# Reworking a minibinder against an MmyB-like ligand binding domain

The target was an MmyB-like transcription regulator ligand binding domain-containing protein from Actinomycetes.

Target sequence: MGPEIQDIFDALDPHPAVVYNARYDILATNPAYRDLFVVPETVGTGIRNVLWPLFTVSEEACPVVHRTQELPIMVSTLRGAYGRHTGEPAWESFVEQLSAASPYFAELWRSGDVAPPGPRVKTFRHWATTGEIRMTSVSLSVNGLPECRIVAYTPADEESGERVAALRRRRKA

Starting binder: GIPLHEIIPLPLSTKEELDALSPYDLGKILELALISAEHEKRVLGANDPEIARAYERAADLLRRLIRAARREARREAAQ

The predicted pose of the binder on its target:
Amino acid sequence: MGPEIQDIFDALDPHPAVVYNARYDILATNPAYRDLFVVPETVGTGIRNVLWPLFTVSEEACPVVHRTQELPIMVSTLRGAYGRHTGEPAWESFVEQLSAASPYFAELWRSGDVAPPGPRVKTFRHWATTGEIRMTSVSLSVNGLPECRIVAYTPADEESGERVAALRRRRKA
Amino acid sequence: GIPLHEIIPLPLSTKEELDALSPYDLGKILELALISAEHEKRVLGANDPEIARAYERAADLLRRLIRAARREARREAAQ
């Protein structure tokens, strides 16, 4: 992201925010997002993707608490977008590689379910917090090819807001 | 088939396309998203206060982004 666009996106601080495309490739993050989630700093040191680590890390290391509720929705959203990208080598390779890396992803992909994104409460864990972090996610999509989403998180309750604020203070210390 | 919106495509699918957007162009995209969020608040939020609150928070965040984008566009025009 160019310096001017990054500055605009940073104006969402202290609300965690990310821009990703329909394949969940991360295009931009703000500092509050990086407080909650591990994002590789450079291409090639890891996959800069929202979905990939949720299926490839251990369940204990996964930031999503309610995996069997959340991951099917995310895969269904991916499948909805895949229909517009059938035959594209990068899309086919992504699905093939993630299916090979995760039997659970392969199972969800095989189901064929499709869903649009929508606002919902997500529950996250972080090693530096005293409890779970419940955040309302809001996805701001612009239809078109290719597609991108701006996703922001706001605390669903007071405790979660305090836990995000504590992570922010930890970063600034 | 189903009518497609042939109205100007919004090419935000790649990092290169995102990086090429001026602050002015981004502001215009965000204004359209705000109209959408307010519409969804009225439609999906009419009988679900939690959904209505989510879209109101999204609208508030969009307004902050739009103000930031307009500020940057003015800075660019002054250069």
């Amino acid at each position: 992201m160019g310096p001017e666009i990054q500055d605009i996106f940073d104006a969402l601080d202290p609300h965690p925010a990310v821009v990703y495309n329909a394949r969940y490739d991360i295009l931009a993050t703000n500092p509050a997002y990086r407080d909650l989630f591990v994002v590789p700093e450079t291409v090639g040191t890891g996959i800069r993707n929202v979905l990939w680590p949720l299926f490839t890390v251990s369940e204990e290391a996964c930031p999503v608490v309610h995996r069997t509720q959340e991951l099917p929705i995310m895969v269904s959203t991916l499948r909805g977008a895949y229909g517009r990208h059938t035959g594209e080598p990068a899309w086919e390779s992504f699905v093939e590689q993630l299916s090979a890396a995760s039997p659970y992803f392969a199972e969800l992909w095989r189901s064929g379910d499709v869903a649009p994104p929508g606002p919902r409460v997500k529950t996250f864990r972080h090693w530096a917090t005293t409890g779970e972090i419940r955040m309302t996610s809001v996805s701001l999509s612009v239809n078109g090819l290719p597609e991108c989403r701006i996703v922001a998180y706001t605390p669903a309750d007071e405790e979660s807001g305090e836990r995000v604020a504590a992570l922010r203070r930890r970063r600034k210390a | 088939g189903i009518p497609l919106h042939e109205i100007i495509p919004l090419p935000l699918s790649t990092k290169e396309e995102l990086d090429a957007l001026s602050p002015y162009d981004l502001g215009k995209i965000l204004e359209l998203a705000l109209i959408s969020a307010e519409h969804e608040k009225r439609v999906l939020g009419a009988n679900d206060p939690e959904i209505a609150r989510a879209y109101e928070r999204a609208a508030d965040l969009l307004r902050r982004l739009i103000r930031a984008a307009r500020r940057e566009a003015r800075r660019e025009a002054a250069q």

Every structure and binding outcome here was predicted by computation, not measured.

## The binder's helices and opening loop

Judged against the starting design, the binder changes D19->F + E40->R weakened predicted binding. They put an aromatic ring on the first helix and reversed a charge on the second. Neither design docked convincingly, so no contacts could explain the difference.

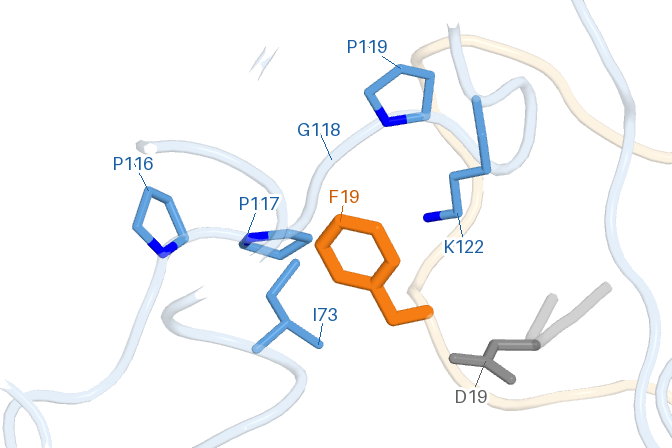
D19->F, with the old binder overlaid on the new pose near target I73, P117 and P119; in close-ups, old side chains are gray, new ones orange and target residues blue. In every panel, a dashed line is a polar contact in that particular model; some don't hold up in repeat predictions, and the text doesn't count them.

The next candidate, L10->V + I29->V + Y55->D, was probably a looser binder than the start. It trimmed two hydrophobic side chains and replaced a ring on the third helix with an acid. Its position on the target remained uncertain.

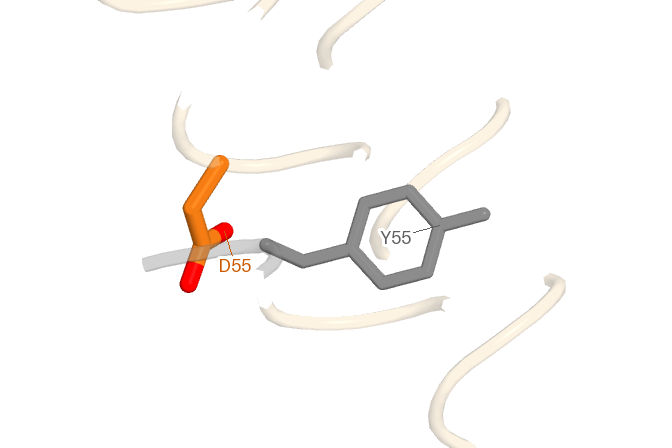
Y55->D, with the old binder overlaid on the new pose and no target residue close enough to draw.

Incorporating E16->R + L18->V + A54->G reduced predicted affinity. Valine and glycine, placed here in the binder's first and third helices, generally suit helices less well than the residues they replaced, but there was no reliable complex to interpret.

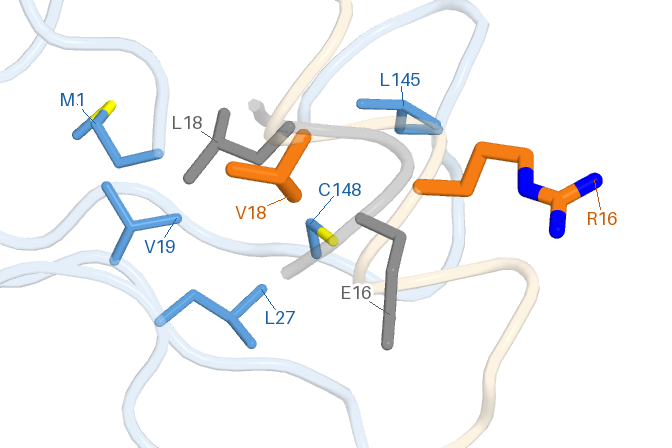
L18->V + E16->R, shown with target M1, V19, L27, L145 and C148.

As a result of L26->Q + R57->K, computed affinity decreased. The second helix gained a polar side chain and the third swapped one positive residue for another. The binder still had no dependable placement, and the starting design was kept.

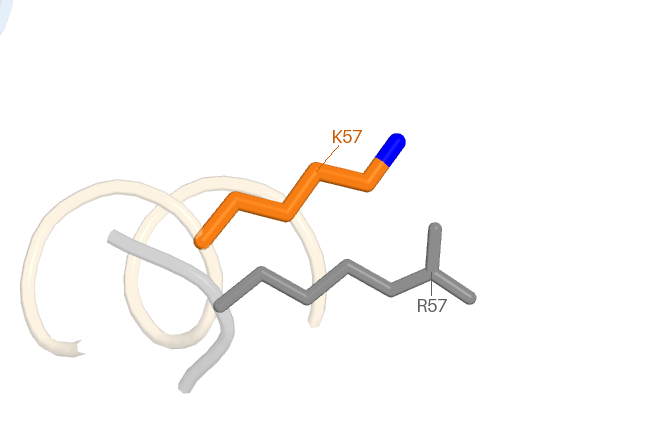
R57->K, with the old binder overlaid on the new pose and no target residue within drawing range.

D19->F + L26->F + A54->P left the design a far stronger binder in the predictions, and it became the best design so far. A confident pose appeared. Binder F19 lay against target G2, I5, Q6 and A28, binder F26 against target I5 and I8, and binder P54 against target R120.

The rings plausibly covered hydrophobic surface along the target's N-terminal helix, a job that suits phenylalanine far better than a charged aspartate. No single change could claim the gain, however, and F19 had not been enough when paired with R40.

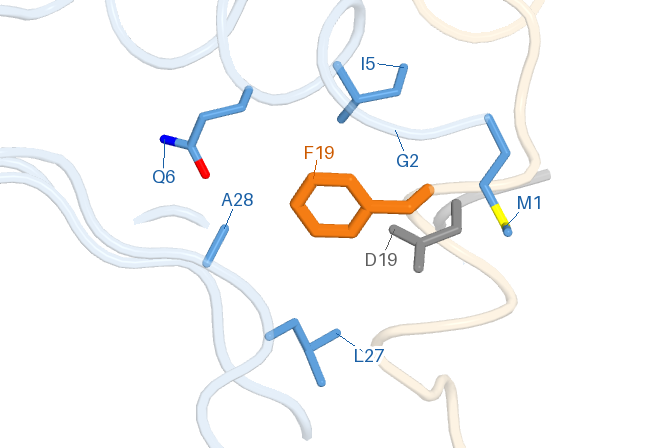
D19->F, shown with target G2, I5, Q6, L27 and A28.

As for L12->S + L30->H + A69->W, the binder ended up with much worse predicted binding and no reliable pose. Binder L12 had rested on target N21, A22, R23 and W91, binder L30 had grazed target I150, and binder A69 had sat against target I8. Losing hydrophobic leucines could have hurt, as could forcing tryptophan into an alanine's space.

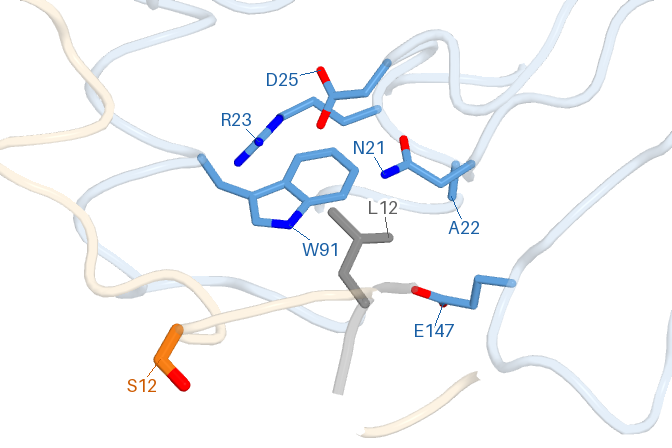
L12->S, overlaid on the earlier pose near target N21, A22, R23 and W91.

## The binder's second and third helices

Judged against the best design so far, E40->R + E72->H improved predicted binding, and both changes were carried forward. Binder E40 had made no consistent contact, whereas R40 formed a hydrogen bond with target N143. Binder E72 had touched target I8 while sitting close to the like-charged D7. H72 kept the I8 contact and also packed against target E4 and D7.

Relieving repulsion and adding a hydrogen bond were both plausible contributors, but the pose also moved. Binder L4 gained target G144 and L145, and binder P11 gained target E147, while binder L21, I29 and L61 gave up packing on target L145, G144 and V138, respectively.

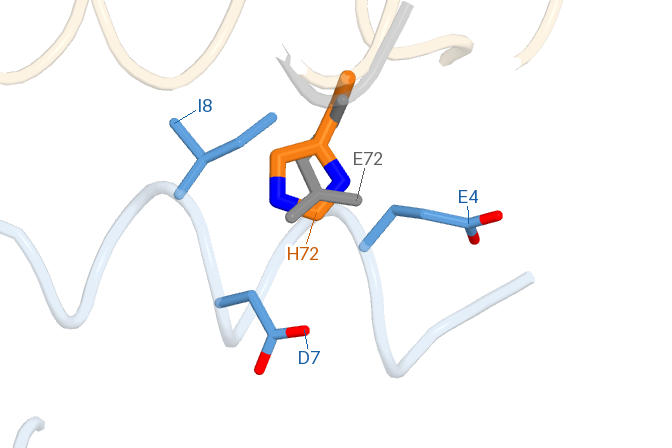
E72->H, shown with target E4, D7 and I8.

The candidate K15->I + Y55->M + L61->S was probably far looser than the best design so far, and its placement became uncertain. Binder K15 had only brushed target L27, but binder Y55 had hydrogen-bonded to target R120, and binder L61 had covered target L12 and L140. Methionine lacks tyrosine's hydroxyl, and serine is small and polar, so either could have undermined the third helix's hold.

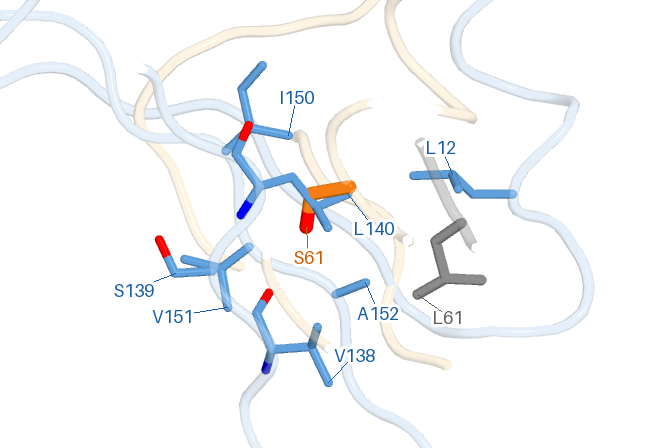
L61->S, overlaid on the earlier pose near target L12, V138, L140 and I150.

Incorporating F19->D + I29->T + L32->I sharply reduced predicted affinity. Back as aspartate, binder position 19 lost its contacts with target G2, I5, Q6 and A28, and binder I32 did not keep the leucine's contact with target V142. Binder T29 packed on V142, which the isoleucine had only skimmed, and hydrogen-bonded to the target's N143 backbone.

The pose shifted too, bringing binder F26 onto target I150 and binder L61 onto target H15 and V138, but pulling binder L4 and P11 off the target's G144 to E147 loop. The lost packing apparently outweighed the gains.

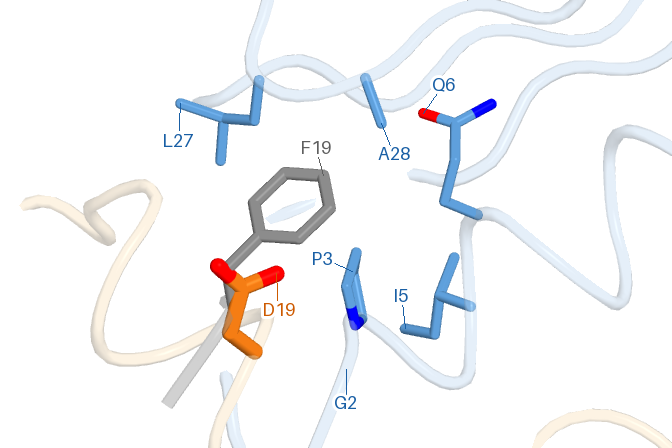
F19->D, shown with target G2, I5, Q6, L27 and A28.

## The binder's N-terminal loop and the helices beyond

As a result of L4->W + F26->R, computed affinity fell steeply, leaving no trustworthy pose. Binder L4 had lain against target G144 and L145, and binder F26 against target I5 and I8. A charged arginine seemed a poor partner for those isoleucines, though the bulky tryptophan could also have been responsible.

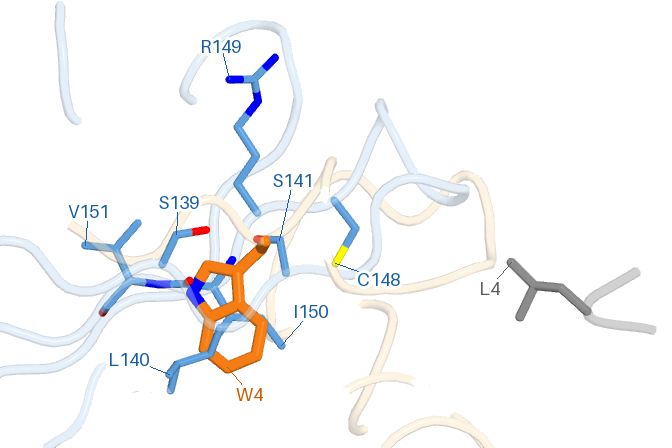
L4->W, overlaid on the earlier pose near target L140, S141, C148 and I150.

L12->F + P23->H left the design a much weaker predicted binder that no longer docked clearly. In the best design so far, binder L12 packed on target C148 and binder P23 on target E4 and I8. Both replacements were larger, and they may not have fitted sites held by leucine and compact proline.

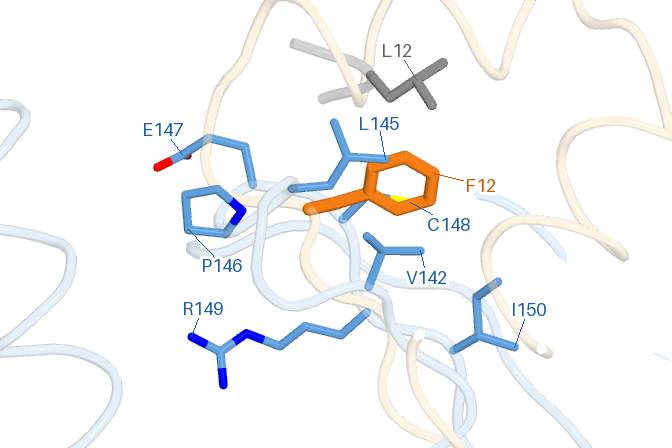
L12->F, overlaid on the earlier pose near target V142, L145, E147 and C148.

As for L4->Y + I8->V + L62->R, modelled binding ended up far worse, with no dependable placement. Binder L4 and I8 had both touched target L145, so the candidate altered that leucine's partners together. It also put a charge where binder L62 had met target L140, probably an unfavorable trade on a hydrophobic surface.

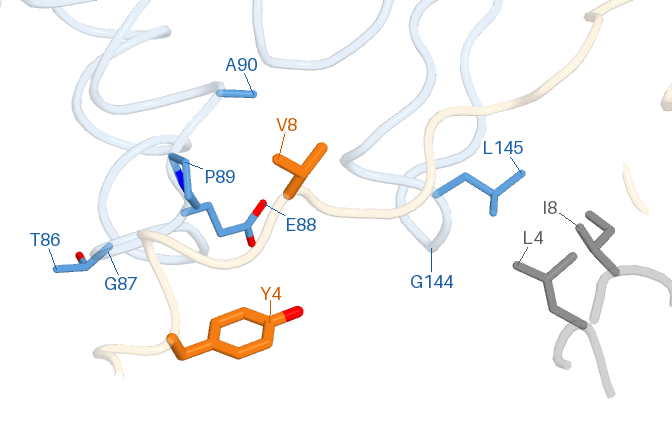
L4->Y + I8->V, overlaid on the earlier pose near target A90, G144 and L145.

Judged against the best design so far, T14->A + I29->K + Y55->W greatly diminished predicted binding. Binder A14 kept the threonine's faint touch on target L27 and also grazed P146. Binder K29, like T29 before it, packed on target V142 and hydrogen-bonded to the N143 backbone. Binder W55 lay on target P119, without the tyrosine's hydrogen bond to R120.

The binder moved, its I8, L18 and L61 picking up target A90, L145 and V138, respectively, while its L4 and P11 again left the target loop. Losing those contacts and the R120 bond may have cost more than the new ones returned.

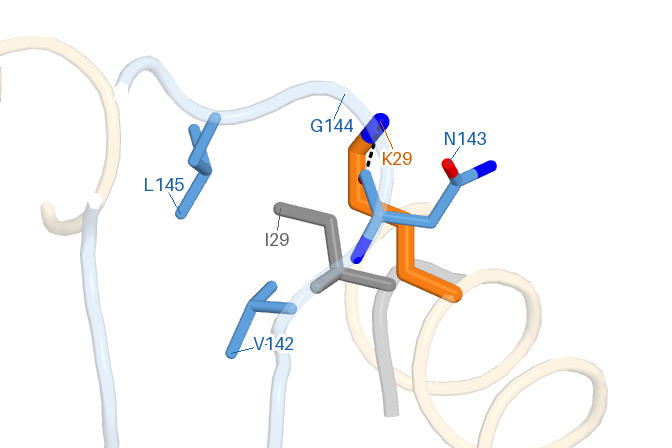
I29->K, shown with target V142, N143, G144 and L145.

## Around the binder's first helix

The candidate L18->I + F19->L was probably much looser than the best design so far, and it lacked a convincing pose. Binder L18 had nestled against target I5, V19 and L27, next to F19 on the target's N-terminal helix. Both replacements were still hydrophobic, which suggested that shape mattered at one or both positions.

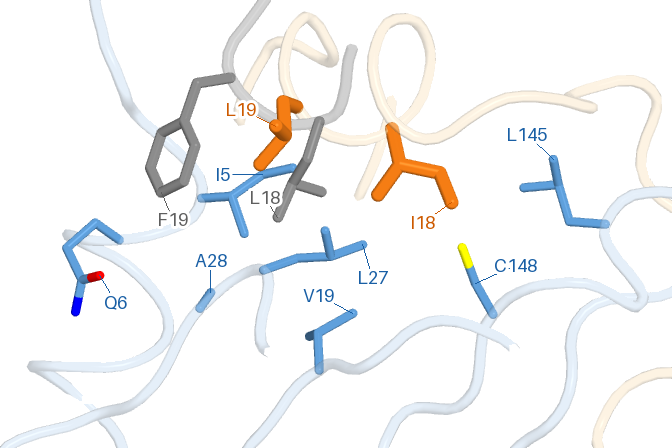
L18->I + F19->L, shown with target I5, Q6, V19, L27 and A28.

Incorporating S13->Y + F19->T + R64->K cut predicted affinity heavily and left the docking unresolved. Binder S13 had hydrogen-bonded to target N21 through its backbone, which tyrosine could in principle also do, and binder R64 had only skimmed target A11 through H15. Threonine's inability to cover the ring's patch was a likely factor, though not an isolated one.

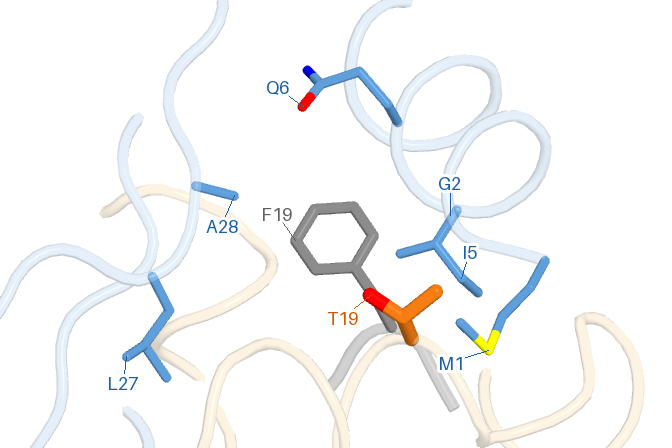
F19->T, overlaid on the earlier pose near target G2, I5, Q6 and A28.

As a result of F19->V + L62->F, expected affinity dropped a long way, and no clear pose survived. Valine offered less surface to target I5 and A28, while phenylalanine added bulk where binder L62 had met target L140. A ring in the third helix did not make up for removing the one in the first.

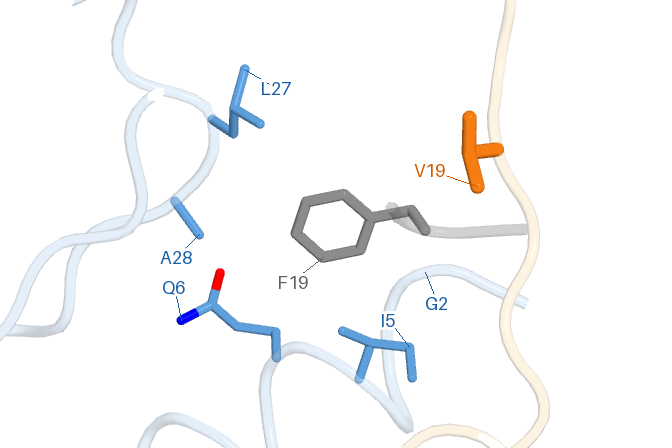
F19->V, overlaid on the earlier pose near target G2, I5, Q6 and A28.

L18->Q + F19->P + L21->A left the design a far weaker binder by prediction, with no settled position. All three binder residues had touched target I5, although L21 did so only lightly. The changes stripped away much of that hydrophobic cover, and proline may also have distorted the first helix.

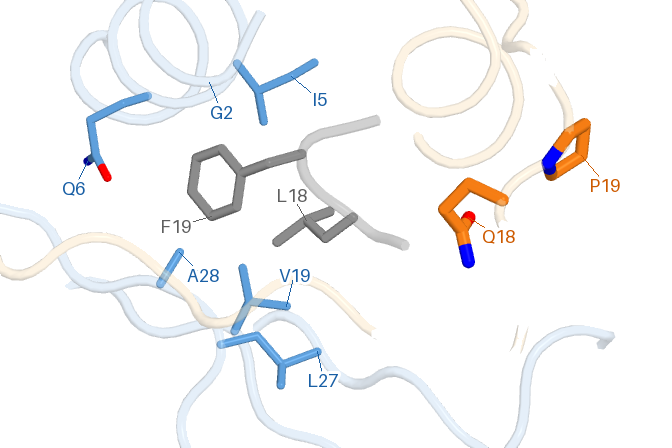
F19->P + L18->Q, overlaid on the earlier pose near target I5, Q6, V19 and L27.

As for F19->H + F26->L + A69->S, the binder ended up with much poorer predicted binding and an uncertain pose. Binder F19 and F26 had shared target I5, while binder F26 and A69 had shared target I8. A more polar ring, a smaller hydrophobe and a hydroxyl group probably covered those isoleucines less well.

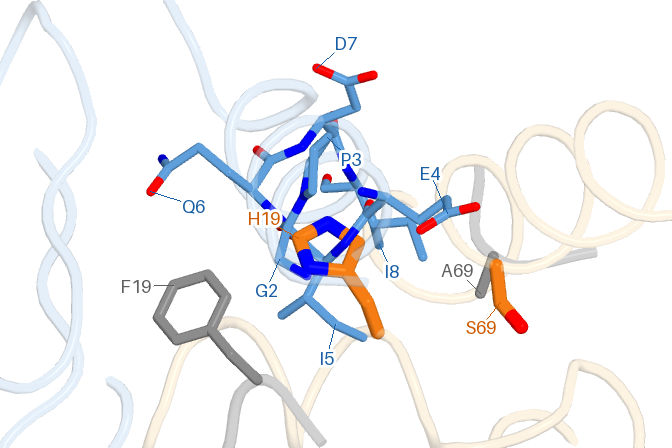
F19->H + A69->S, overlaid on the earlier pose near target E4, I5, Q6, D7 and I8.

## What this target wants from a binder

The best design overall carried D19->F + L26->F + A54->P + E40->R + E72->H. It had a confident modelled interface and was predicted to bind far better than the start.

Final binder: GIPLHEIIPLPLSTKEELFALSPYDFGKILELALISAEHRKRVLGANDPEIARPYERAADLLRRLIRAARRHARREAAQ

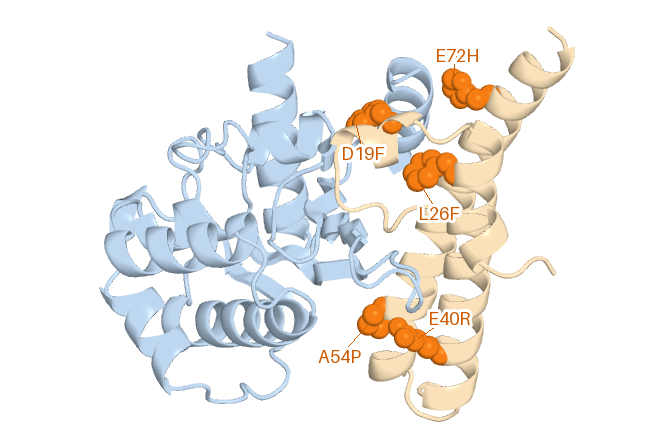
The whole final complex, with the target pale blue, the binder pale orange and side chains that differ from the start as orange spheres.

The predictions favored hydrophobic cover for the target's N-terminal helix and neighboring strands. That meant phenylalanine at binder positions 19 and 26 around target I5 and I8, leucine at 18 against target V19 and L27, and compact residues at 23 and 69. Binder leucines 61, 62 and 65 covered a patch including target F9, L12 and L140. Binder L4, I8, P11, L12 and L32 lined the target's V142 to C148 stretch.

Among polar contacts, the favored design had hydrogen bonds from binder R40 to target N143, from Y55 (beside P54) to target R120, from R57 to target T136, and from the S13 backbone to target N21. It placed histidine rather than glutamate at binder position 72, near the acidic target E4 and D7. Binder E76 remained close to target E4, a possible repulsion that went untested.

The predictions argued against replacing either phenylalanine, putting polar or charged residues on the hydrophobic patches, and swapping the contacting binder leucines 4, 12 and 62 for aromatic rings. Because every candidate combined changes, these preferences are inferences about groups of residues, and the share owed to each remains uncertain.